Q: The target is a bacterial DUF2764 domain-containing protein: MDKYYYLVSQLPFLTFDRELPINREQFLSEAEKWLSASEMKILLKADMNDFSYESTGSNIVKEYKDFEKHLRGELAKWRKARKNKSEYKLPVDMAGIDKGTPLDIERKLLFSRWAWIENKEEGHYFDLDFLLMYFIKLQILERLFTFDVQKGKERFMLLCESALKDIKPVSRTESFSTINHEQ

The starting binder is a nanobody: QVQLVESGGGLVQAGDSLRLACAASGITSEIILMGWFRQAPGKEREYIARIYAEGNLAYYADSVKGRYTISRDNAKNTAYLQMNSLKPEDTANYYCAASDGSSSGTGDDRYNYWGQGTQVTVSS

Predicted structure:
Amino acid sequence: MDKYYYLVSQLPFLTFDRELPINREQFLSEAEKWLSASEMKILLKADMNDFSYESTGSNIVKEYKDFEKHLRGELAKWRKARKNKSEYKLPVDMAGIDKGTPLDIERKLLFSRWAWIENKEEGHYFDLDFLLMYFIKLQILERLFTFDVQKGKERFMLLCESALKDIKPVSRTESFSTINHEQ
Amino acid sequence: QVQLVESGGGLVQAGDSLRLACAASGITSEIILMGWFRQAPGKEREYIARIYAEGNLAYYADSVKGRYTISRDNAKNTAYLQMNSLKPEDTANYYCAASDGSSSGTGDDRYNYWGQGTQVTVSS
Repeated sequence: MDKYYYLVSQLPFLTFDRELPINREQFLSEAEKWLSASEMKILLKADMNDFSYESTGSNIVKEYKDFEKHLRGELAKWRKARKNKSEYKLPVDMAGIDKGTPLDIERKLLFSRWAWIENKEEGHYFDLDFLLMYFIKLQILERLFTFDVQKGKERFMLLCESALKDIKPVSRTESFSTINHEQ
Repeated sequence: QVQLVESGGGLVQAGDSLRLACAASGITSEIILMGWFRQAPGKEREYIARIYAEGNLAYYADSVKGRYTISRDNAKNTAYLQMNSLKPEDTANYYCAASDGSSSGTGDDRYNYWGQGTQVTVSS
């Protein structure tokens, strides 16, 4: 029997764009009950925001970091082309990020990460690699949740600013600044 | 040879604070986990707190949550246990433990190295 079977069977399913059913602390506390100290070290190093090339002890985490580097590199080229008013064709796996608000673009980039992980999950059901990918998915959802809070604060501030100015055009349209992202 | 040396124990009064230190020496590989345990006379050894080097992630037993804080200095391979609002029930021999990750065990079997202990006595 795979030693992670009981842990994995207790974990809630994760759905993109759904609020977290379990937070990072709860997941790590439950996982820690079943993992050795060295396995726990590998899990803690599965950090989507860690851009170091430090050894992680896991091939799947290294593959994810290589994907992250690719994603960030292509995004940087695309943003540079936009600033210079030139064309840059994004890879197929990043299609559609040239449309929408800065928040819409960031959400699409998080989905690209999510989709990459789900493709790699095939054949990993009750092993350490599943737990590593699960943890990265939790981090994606944490970032999505942060966007929702930030979006709410910005919409509230825009509504307050509009009300204080008491300047509404007769026309039905007026541009409001929401979030200024160049990503 | 890895050795763990506890210090900072002693006699204190109820309500006092005390800070224990555990210094690891003779290290040939990374100490990835350090923990504190205690044992009162006639009682089984009790887990208190543990801390991972990675991210300084810490866990606590329910009996000490809110009163004790574990921390570590990774450069010195030293763990600290800050004990506040001490009660006579906290009287025990306090042991440091450490793991270099070579054990595949879980729970208390994670720890490869154990210290000799330091006595904490809390008078009423």

Where do they meet?

A: Everything said here about structure and binding comes from computational prediction, not measurement. Numbering runs sequentially along each chain, without an antibody scheme.

The site is mostly helical. Binder Arg50 and Arg110 form salt bridges with target Glu32, and binder Tyr52 hydrogen-bonds to it while lying against target Met40 and Leu44. In CDR1, binder Ile32 and Leu33 cover target Ala37, and binder Glu30 pairs with target Lys41. Each design is compared with the parent, meaning the best binder so far.

Q: Does Glu30Ile+Tyr52Asn+Ser99Glu leave the binder's affinity intact?

A: No, predicted affinity drops sharply. Ile30 cannot form the salt bridge to target Lys41, and Asn52 is probably too small to span target Glu32, Met40 and Leu44 as tyrosine does. No reliable binding arrangement emerges, so these reasons are inferred from the parent's contacts.

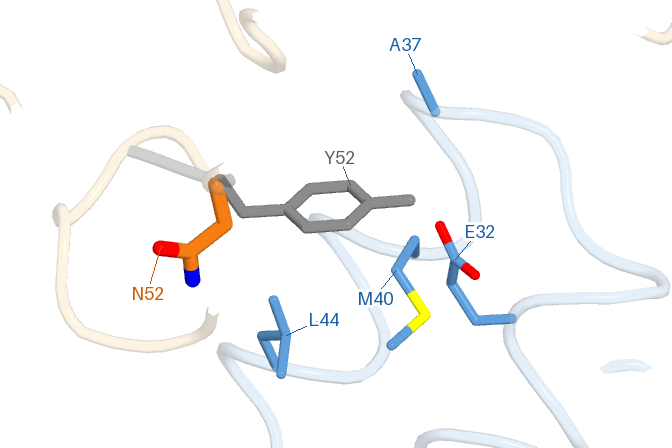
Tyr52Asn, overlaid on the parent's pose, beside target Glu32, Met40 and Leu44, with the old side chain gray, the new one orange and target residues blue. In every panel, a dashed line is a polar contact in that particular model; the description keeps to bonds found in a majority of the models.

Q: What does Glu30Trp+Ser104Trp+Gly105His do to affinity?

A: It greatly reduces predicted affinity, leaving the binder's placement uncertain. The charge that pairs with target Lys41 is gone. Binder Ser104 and Gly105 only graze the target around Ser36, so two bulky rings there may crowd the CDR3 loop.

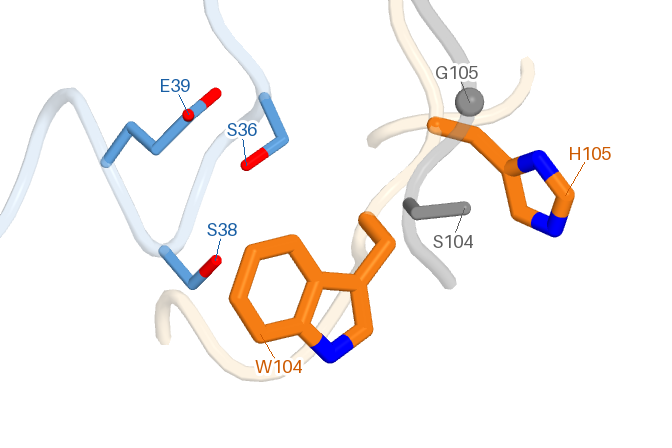
Ser104Trp+Gly105His near target Ser36, Ser38 and Glu39.

Q: Does Arg50Lys+Tyr52Met+Ser99Leu reduce binding?

A: Yes, modelled binding falls steeply, with no dependable complex. In the parent, Arg50 and Tyr52 both hold target Glu32. Lysine keeps the charge but has less reach, and methionine lacks the hydroxyl, so both links may suffer.

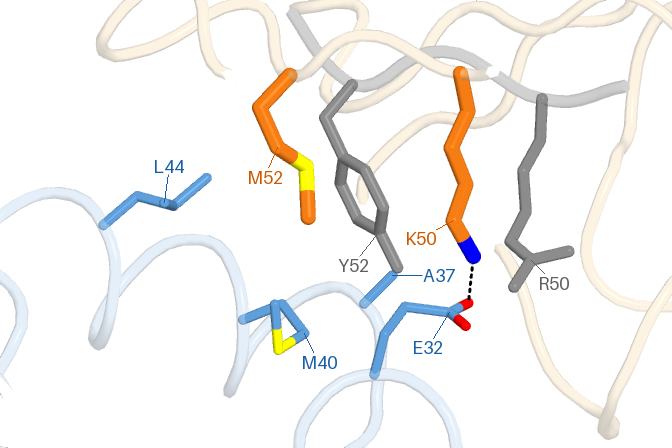
Arg50Lys+Tyr52Met with target Glu32, Ala37, Met40 and Leu44.

Q: If we introduce Ile32Asp+Gly101Ser, should we expect an improvement?

A: No, expect a large decline. Binder Ile32 rests on target Ala37, Ser38 and Lys41, while binder Gly101 just brushes that serine. The new contacts are uncertain, but burying aspartate's charge probably costs more than the nearby lysine repays.

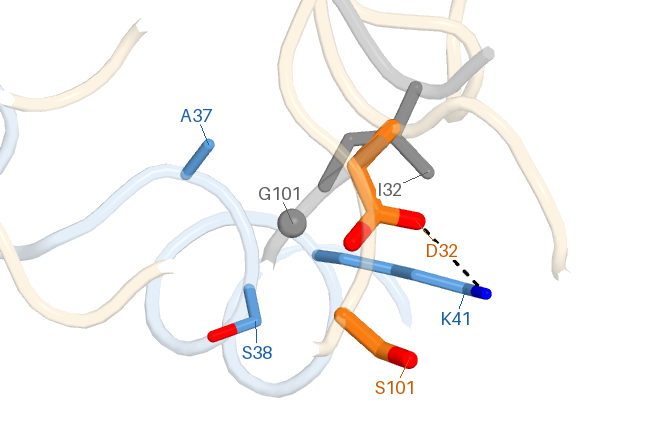
Ile32Asp+Gly101Ser beside target Ala37, Ser38 and Lys41.

Q: Following Tyr52Leu+Glu54Leu, how does the binder compare with the parent?

A: It is predicted to bind far worse and cannot be placed reliably. Leu52 has no way to hydrogen-bond to target Glu32. Binder Glu54 lies against target Leu44 and Lys45, where its charge may suit the lysine. The starting binder remains the parent.

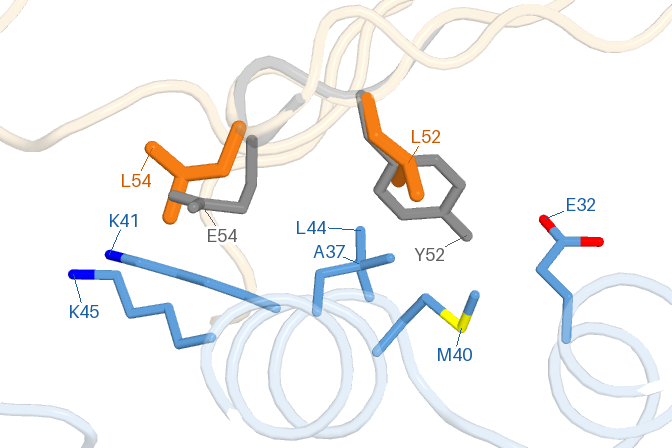
Tyr52Leu+Glu54Leu, overlaid on the parent's pose, near target Glu32, Met40, Leu44 and Lys45.

Q: Tell me whether Gly105Ser+Thr106Tyr leaves binding better or worse.

A: Better, in the prediction. Binder Thr106 touches target Leu35, whereas Tyr106 settles against target Trp34, and binder Arg110 gains a hydrogen bond to the backbone of target Glu32. Ser105 skims the surface just as glycine does, so the broad aromatic ring is the likelier contributor, though its effect is not isolated. Both swaps carry forward.

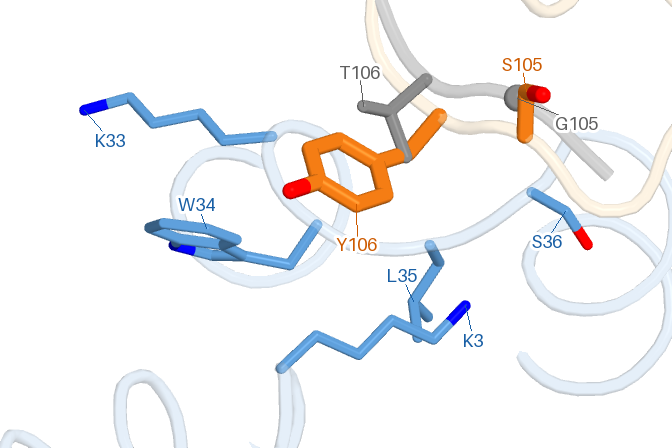
Gly105Ser+Thr106Tyr with target Lys3, Trp34, Leu35 and Ser36.

Q: Does Glu30Trp+Tyr52Glu leave affinity intact?

A: No, computed affinity drops heavily, and no trustworthy pose appears. Trp30 cannot replace the salt bridge to target Lys41. Glu52 would put a negative charge beside target Glu32 and take the ring away from target Met40 and Leu44, both plausibly costly.

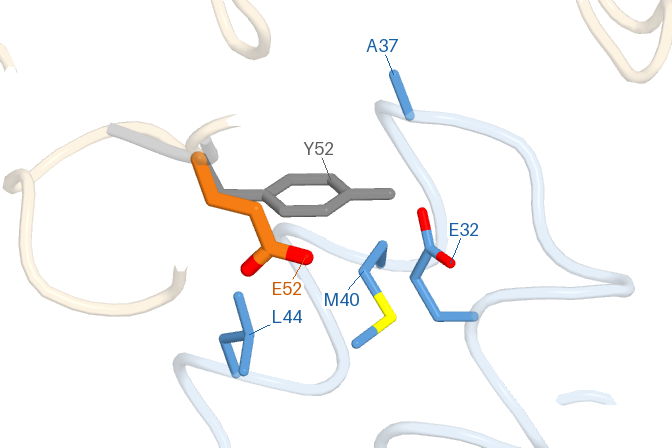
Tyr52Glu, overlaid on the parent's pose, beside target Glu32, Met40 and Leu44.

Q: What does Gly55Lys+Asn56Gly+Ser103Asn do to affinity?

A: It raises predicted affinity. Binder Gly55 has no consistent contact, but Lys55 stretches along target Leu44 and forms salt bridges with target Asp47 and Asp50. Reaching that acidic patch probably explains the gain, since binder position 56 stays off the target and position 103 still only grazes target Ser36. This design becomes the parent.

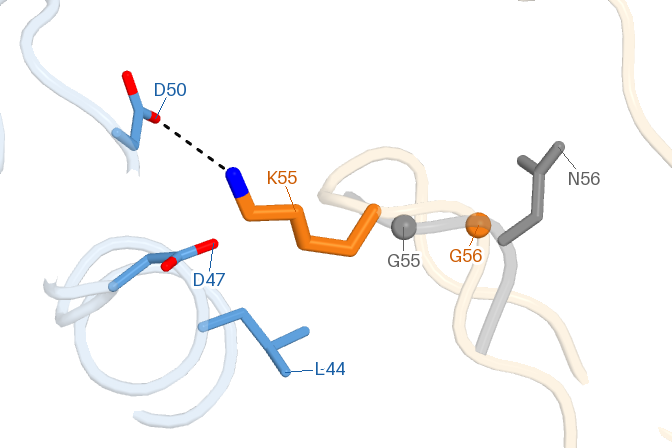
Gly55Lys+Asn56Gly near target Leu44, Asp47 and Asp50.

Q: Does Ile32Leu+Tyr52Val reduce binding?

A: Yes, predicted binding is much weaker, with no clear docking position. Leu32 keeps a hydrophobic side chain for target Ala37. Val52 looks the harsher swap, lacking both the hydroxyl for target Glu32 and the ring that covers target Met40 and Leu44.

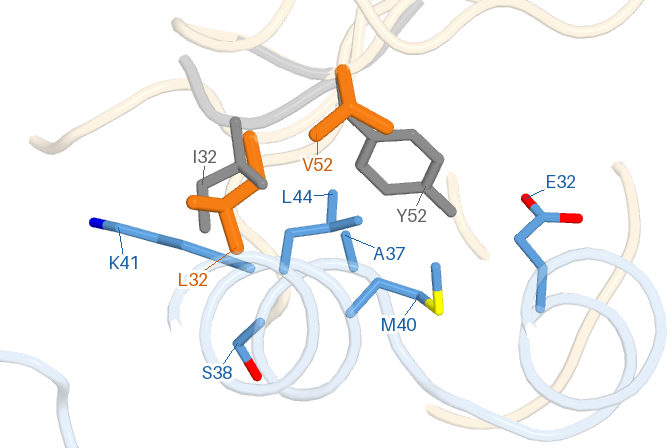
Ile32Leu+Tyr52Val, overlaid on the parent's pose, with target Glu32, Ala37, Met40 and Lys41.

Q: If we introduce Lys55Gly+Tyr106Pro, should the binder improve?

A: No, expect a steep decline. Gly55 gives up the salt bridges to target Asp47 and Asp50 and the contact with target Leu44. Pro106 only skims target Lys33, Trp34 and Leu35, where tyrosine sits against the tryptophan. Either loss, or both, could be responsible.

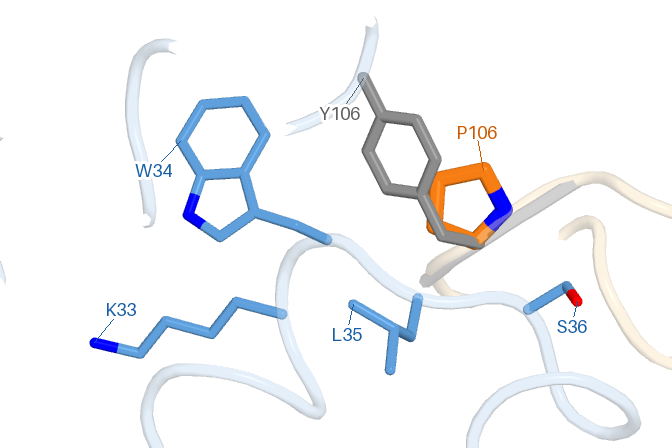
Tyr106Pro beside target Lys33, Trp34, Leu35 and Ser36.

Q: Following Lys55Gly+Ser99Glu+Tyr106Asp, how does binding compare?

A: It is modelled as far worse, with too uncertain a complex to read contacts from. The binder loses its lysine for the acidic patch and its ring for target Trp34. Glu99 may also be awkward near target Ala37, which the small serine scarcely reaches.

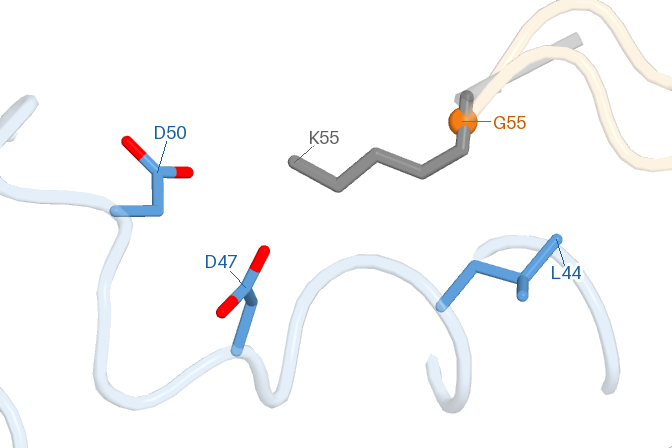
Lys55Gly with target Leu44, Asp47 and Asp50.

Q: Tell me whether Tyr59Gln+Arg110Lys binds better or worse than the parent.

A: Better, as computed. Binder Lys110 keeps the salt bridge to target Glu32, hydrogen-bonds to the backbones of target Glu32 and Leu35, and touches target Ala37. Its compact charged tip may fit among those oxygens better than arginine's flat group.

Binder Gln59 retains the hydrogen bond to target Leu28's backbone and the contact with target Glu32, but lets go of target Ser29. Elsewhere, binder Arg50 fits closer against target Glu32, while binder Lys55 loses its bridge to target Asp47. Both swaps carry forward, and their contributions cannot be separated.

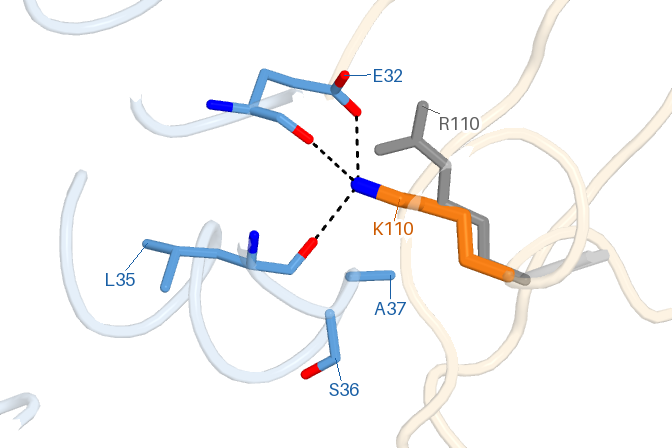
Arg110Lys beside target Glu32, Leu35, Ser36 and Ala37.

Q: Does Ile32Leu+Tyr106Leu leave affinity intact?

A: Yes, predicted affinity is about the same, and the parent stays. Binder Leu32 still covers target Ala37 and Lys41, adding Ser38. The parent's Tyr106 now touches target Lys3, Trp34 and Leu35, and leucine keeps the latter two, suggesting that a ring is optional. Tolerance of Leu32 also points to valine as the problem in Ile32Leu+Tyr52Val.

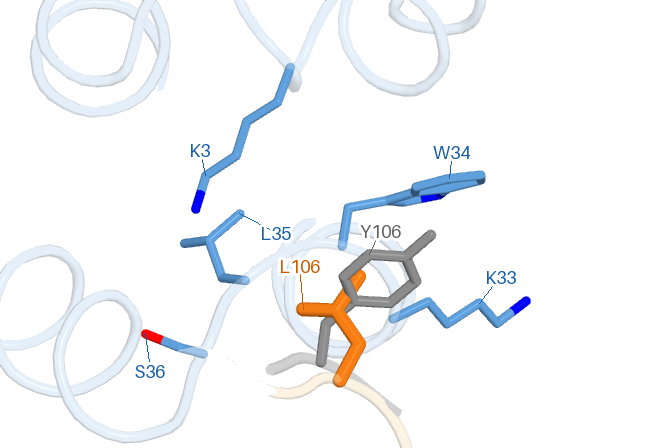
Tyr106Leu near target Lys3, Trp34 and Leu35.

Q: What does Tyr52Phe+Tyr106Asn do to affinity?

A: It reduces predicted affinity. Binder Phe52 still lies against target Glu32, Met40 and Leu44 but loses the hydrogen bond to the glutamate. Asn106 stays on target Trp34 and hydrogen-bonds to target Lys33's backbone, while leaving target Lys3 and Leu35. The missing hydroxyl is a plausible cause, though asparagine may share the blame.

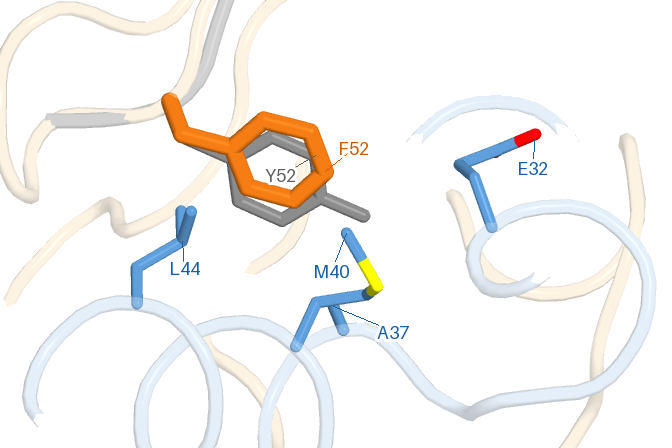
Tyr52Phe with target Glu32, Ala37, Met40 and Leu44.

Q: Does Ser104Gly+Tyr106Arg reduce binding?

A: No, modelled binding holds about level. Binder Arg106 gives up target Lys3 and Leu35 but still leans on target Trp34, perhaps because its long chain and flat tip suit an aromatic surface. Binder position 104 hardly meets the target either way. The parent is unchanged.

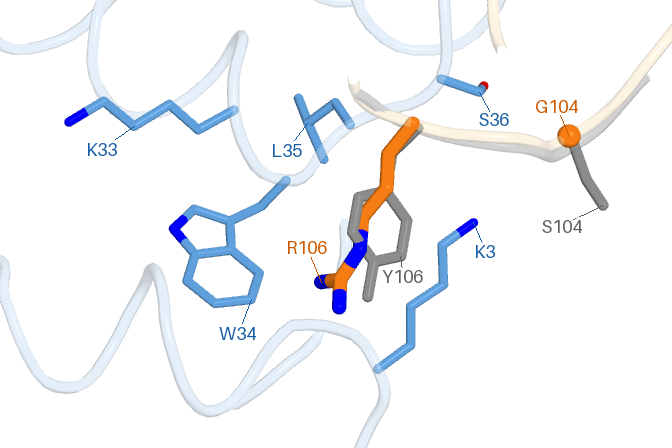
Ser104Gly+Tyr106Arg near target Lys3, Trp34, Leu35 and Ser36.

Q: If we introduce Ile32Asp+Lys55Gly+Ser99Glu, should we expect an improvement?

A: No, expect much weaker binding, without a well-defined complex. Two acids would sit near nonpolar target Ala37, one replacing the binder's hydrophobic Ile32, and the salt bridge to target Asp50 goes. Any of these could contribute.

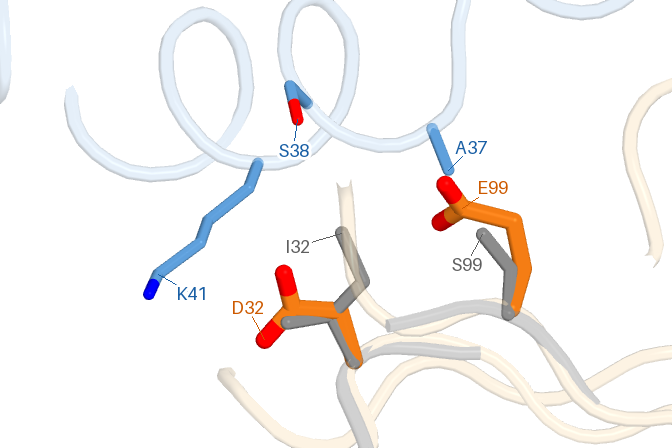
Ile32Asp+Ser99Glu, overlaid on the parent's pose, beside target Ala37, Ser38 and Lys41.

Q: Following Ser99Pro+Lys110Ser, how does the binder compare with the parent?

A: It is predicted to bind far worse, and its position is unresolved. Ser110 is uncharged and probably too short to replace lysine's bonds to target Glu32 and Leu35. Binder Ser99 makes little contact, but proline there could distort CDR3.

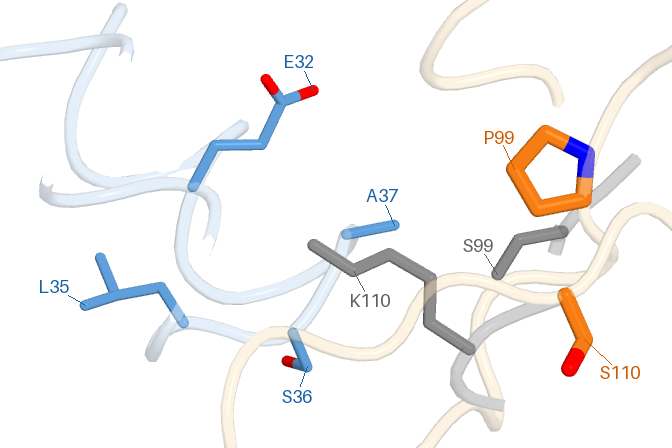
Ser99Pro+Lys110Ser with target Glu32, Leu35, Ser36 and Ala37.

Q: Which design comes out best overall?

A: The one carrying Gly55Lys+Asn56Gly+Tyr59Gln+Ser103Asn+Gly105Ser+Thr106Tyr+Arg110Lys. It is predicted to bind far better than the starting nanobody, with a confidently modelled interface.

Its sequence is: QVQLVESGGGLVQAGDSLRLACAASGITSEIILMGWFRQAPGKEREYIARIYAEKGLAQYADSVKGRYTISRDNAKNTAYLQMNSLKPEDTANYYCAASDGSNSSYGDDKYNYWGQGTQVTVSS

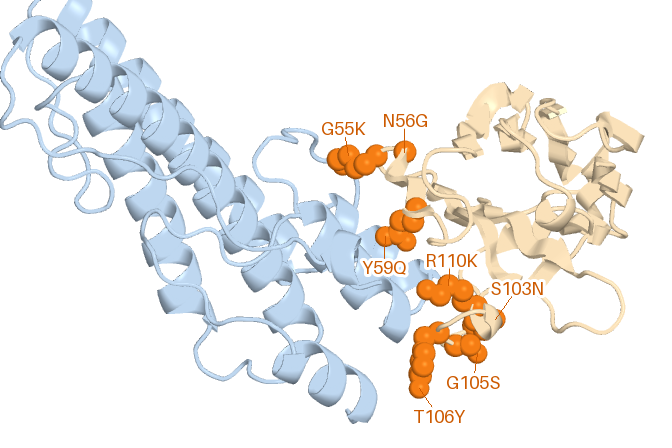
The whole final complex, with the target pale blue, the binder pale orange and side chains that differ from the start as orange spheres.

Q: What does this target want from a binder?

A: The predictions favor surrounding target Glu32 with positive charges and hydrogen-bond donors: binder Arg50, Lys110 and Tyr52, whose ring also covers target Met40 and Leu44. Nearby, binder Gln59 supplies a donor for target Leu28's backbone. They also favor a long positive side chain at binder 55 for the target's Asp47 and Asp50 patch, isoleucine or leucine at binder 32 over target Ala37, and an acid at binder 30 facing target Lys41. At binder 106, tyrosine, leucine and arginine all appear to offer enough surface for target Trp34.

The predictions argue against replacing binder Tyr52, stripping the charge from binder 30, 55 or 110, putting acids near target Ala37, or placing bulky rings at binder 104 and 105. Every design changes several residues together, so each of these preferences remains an inference.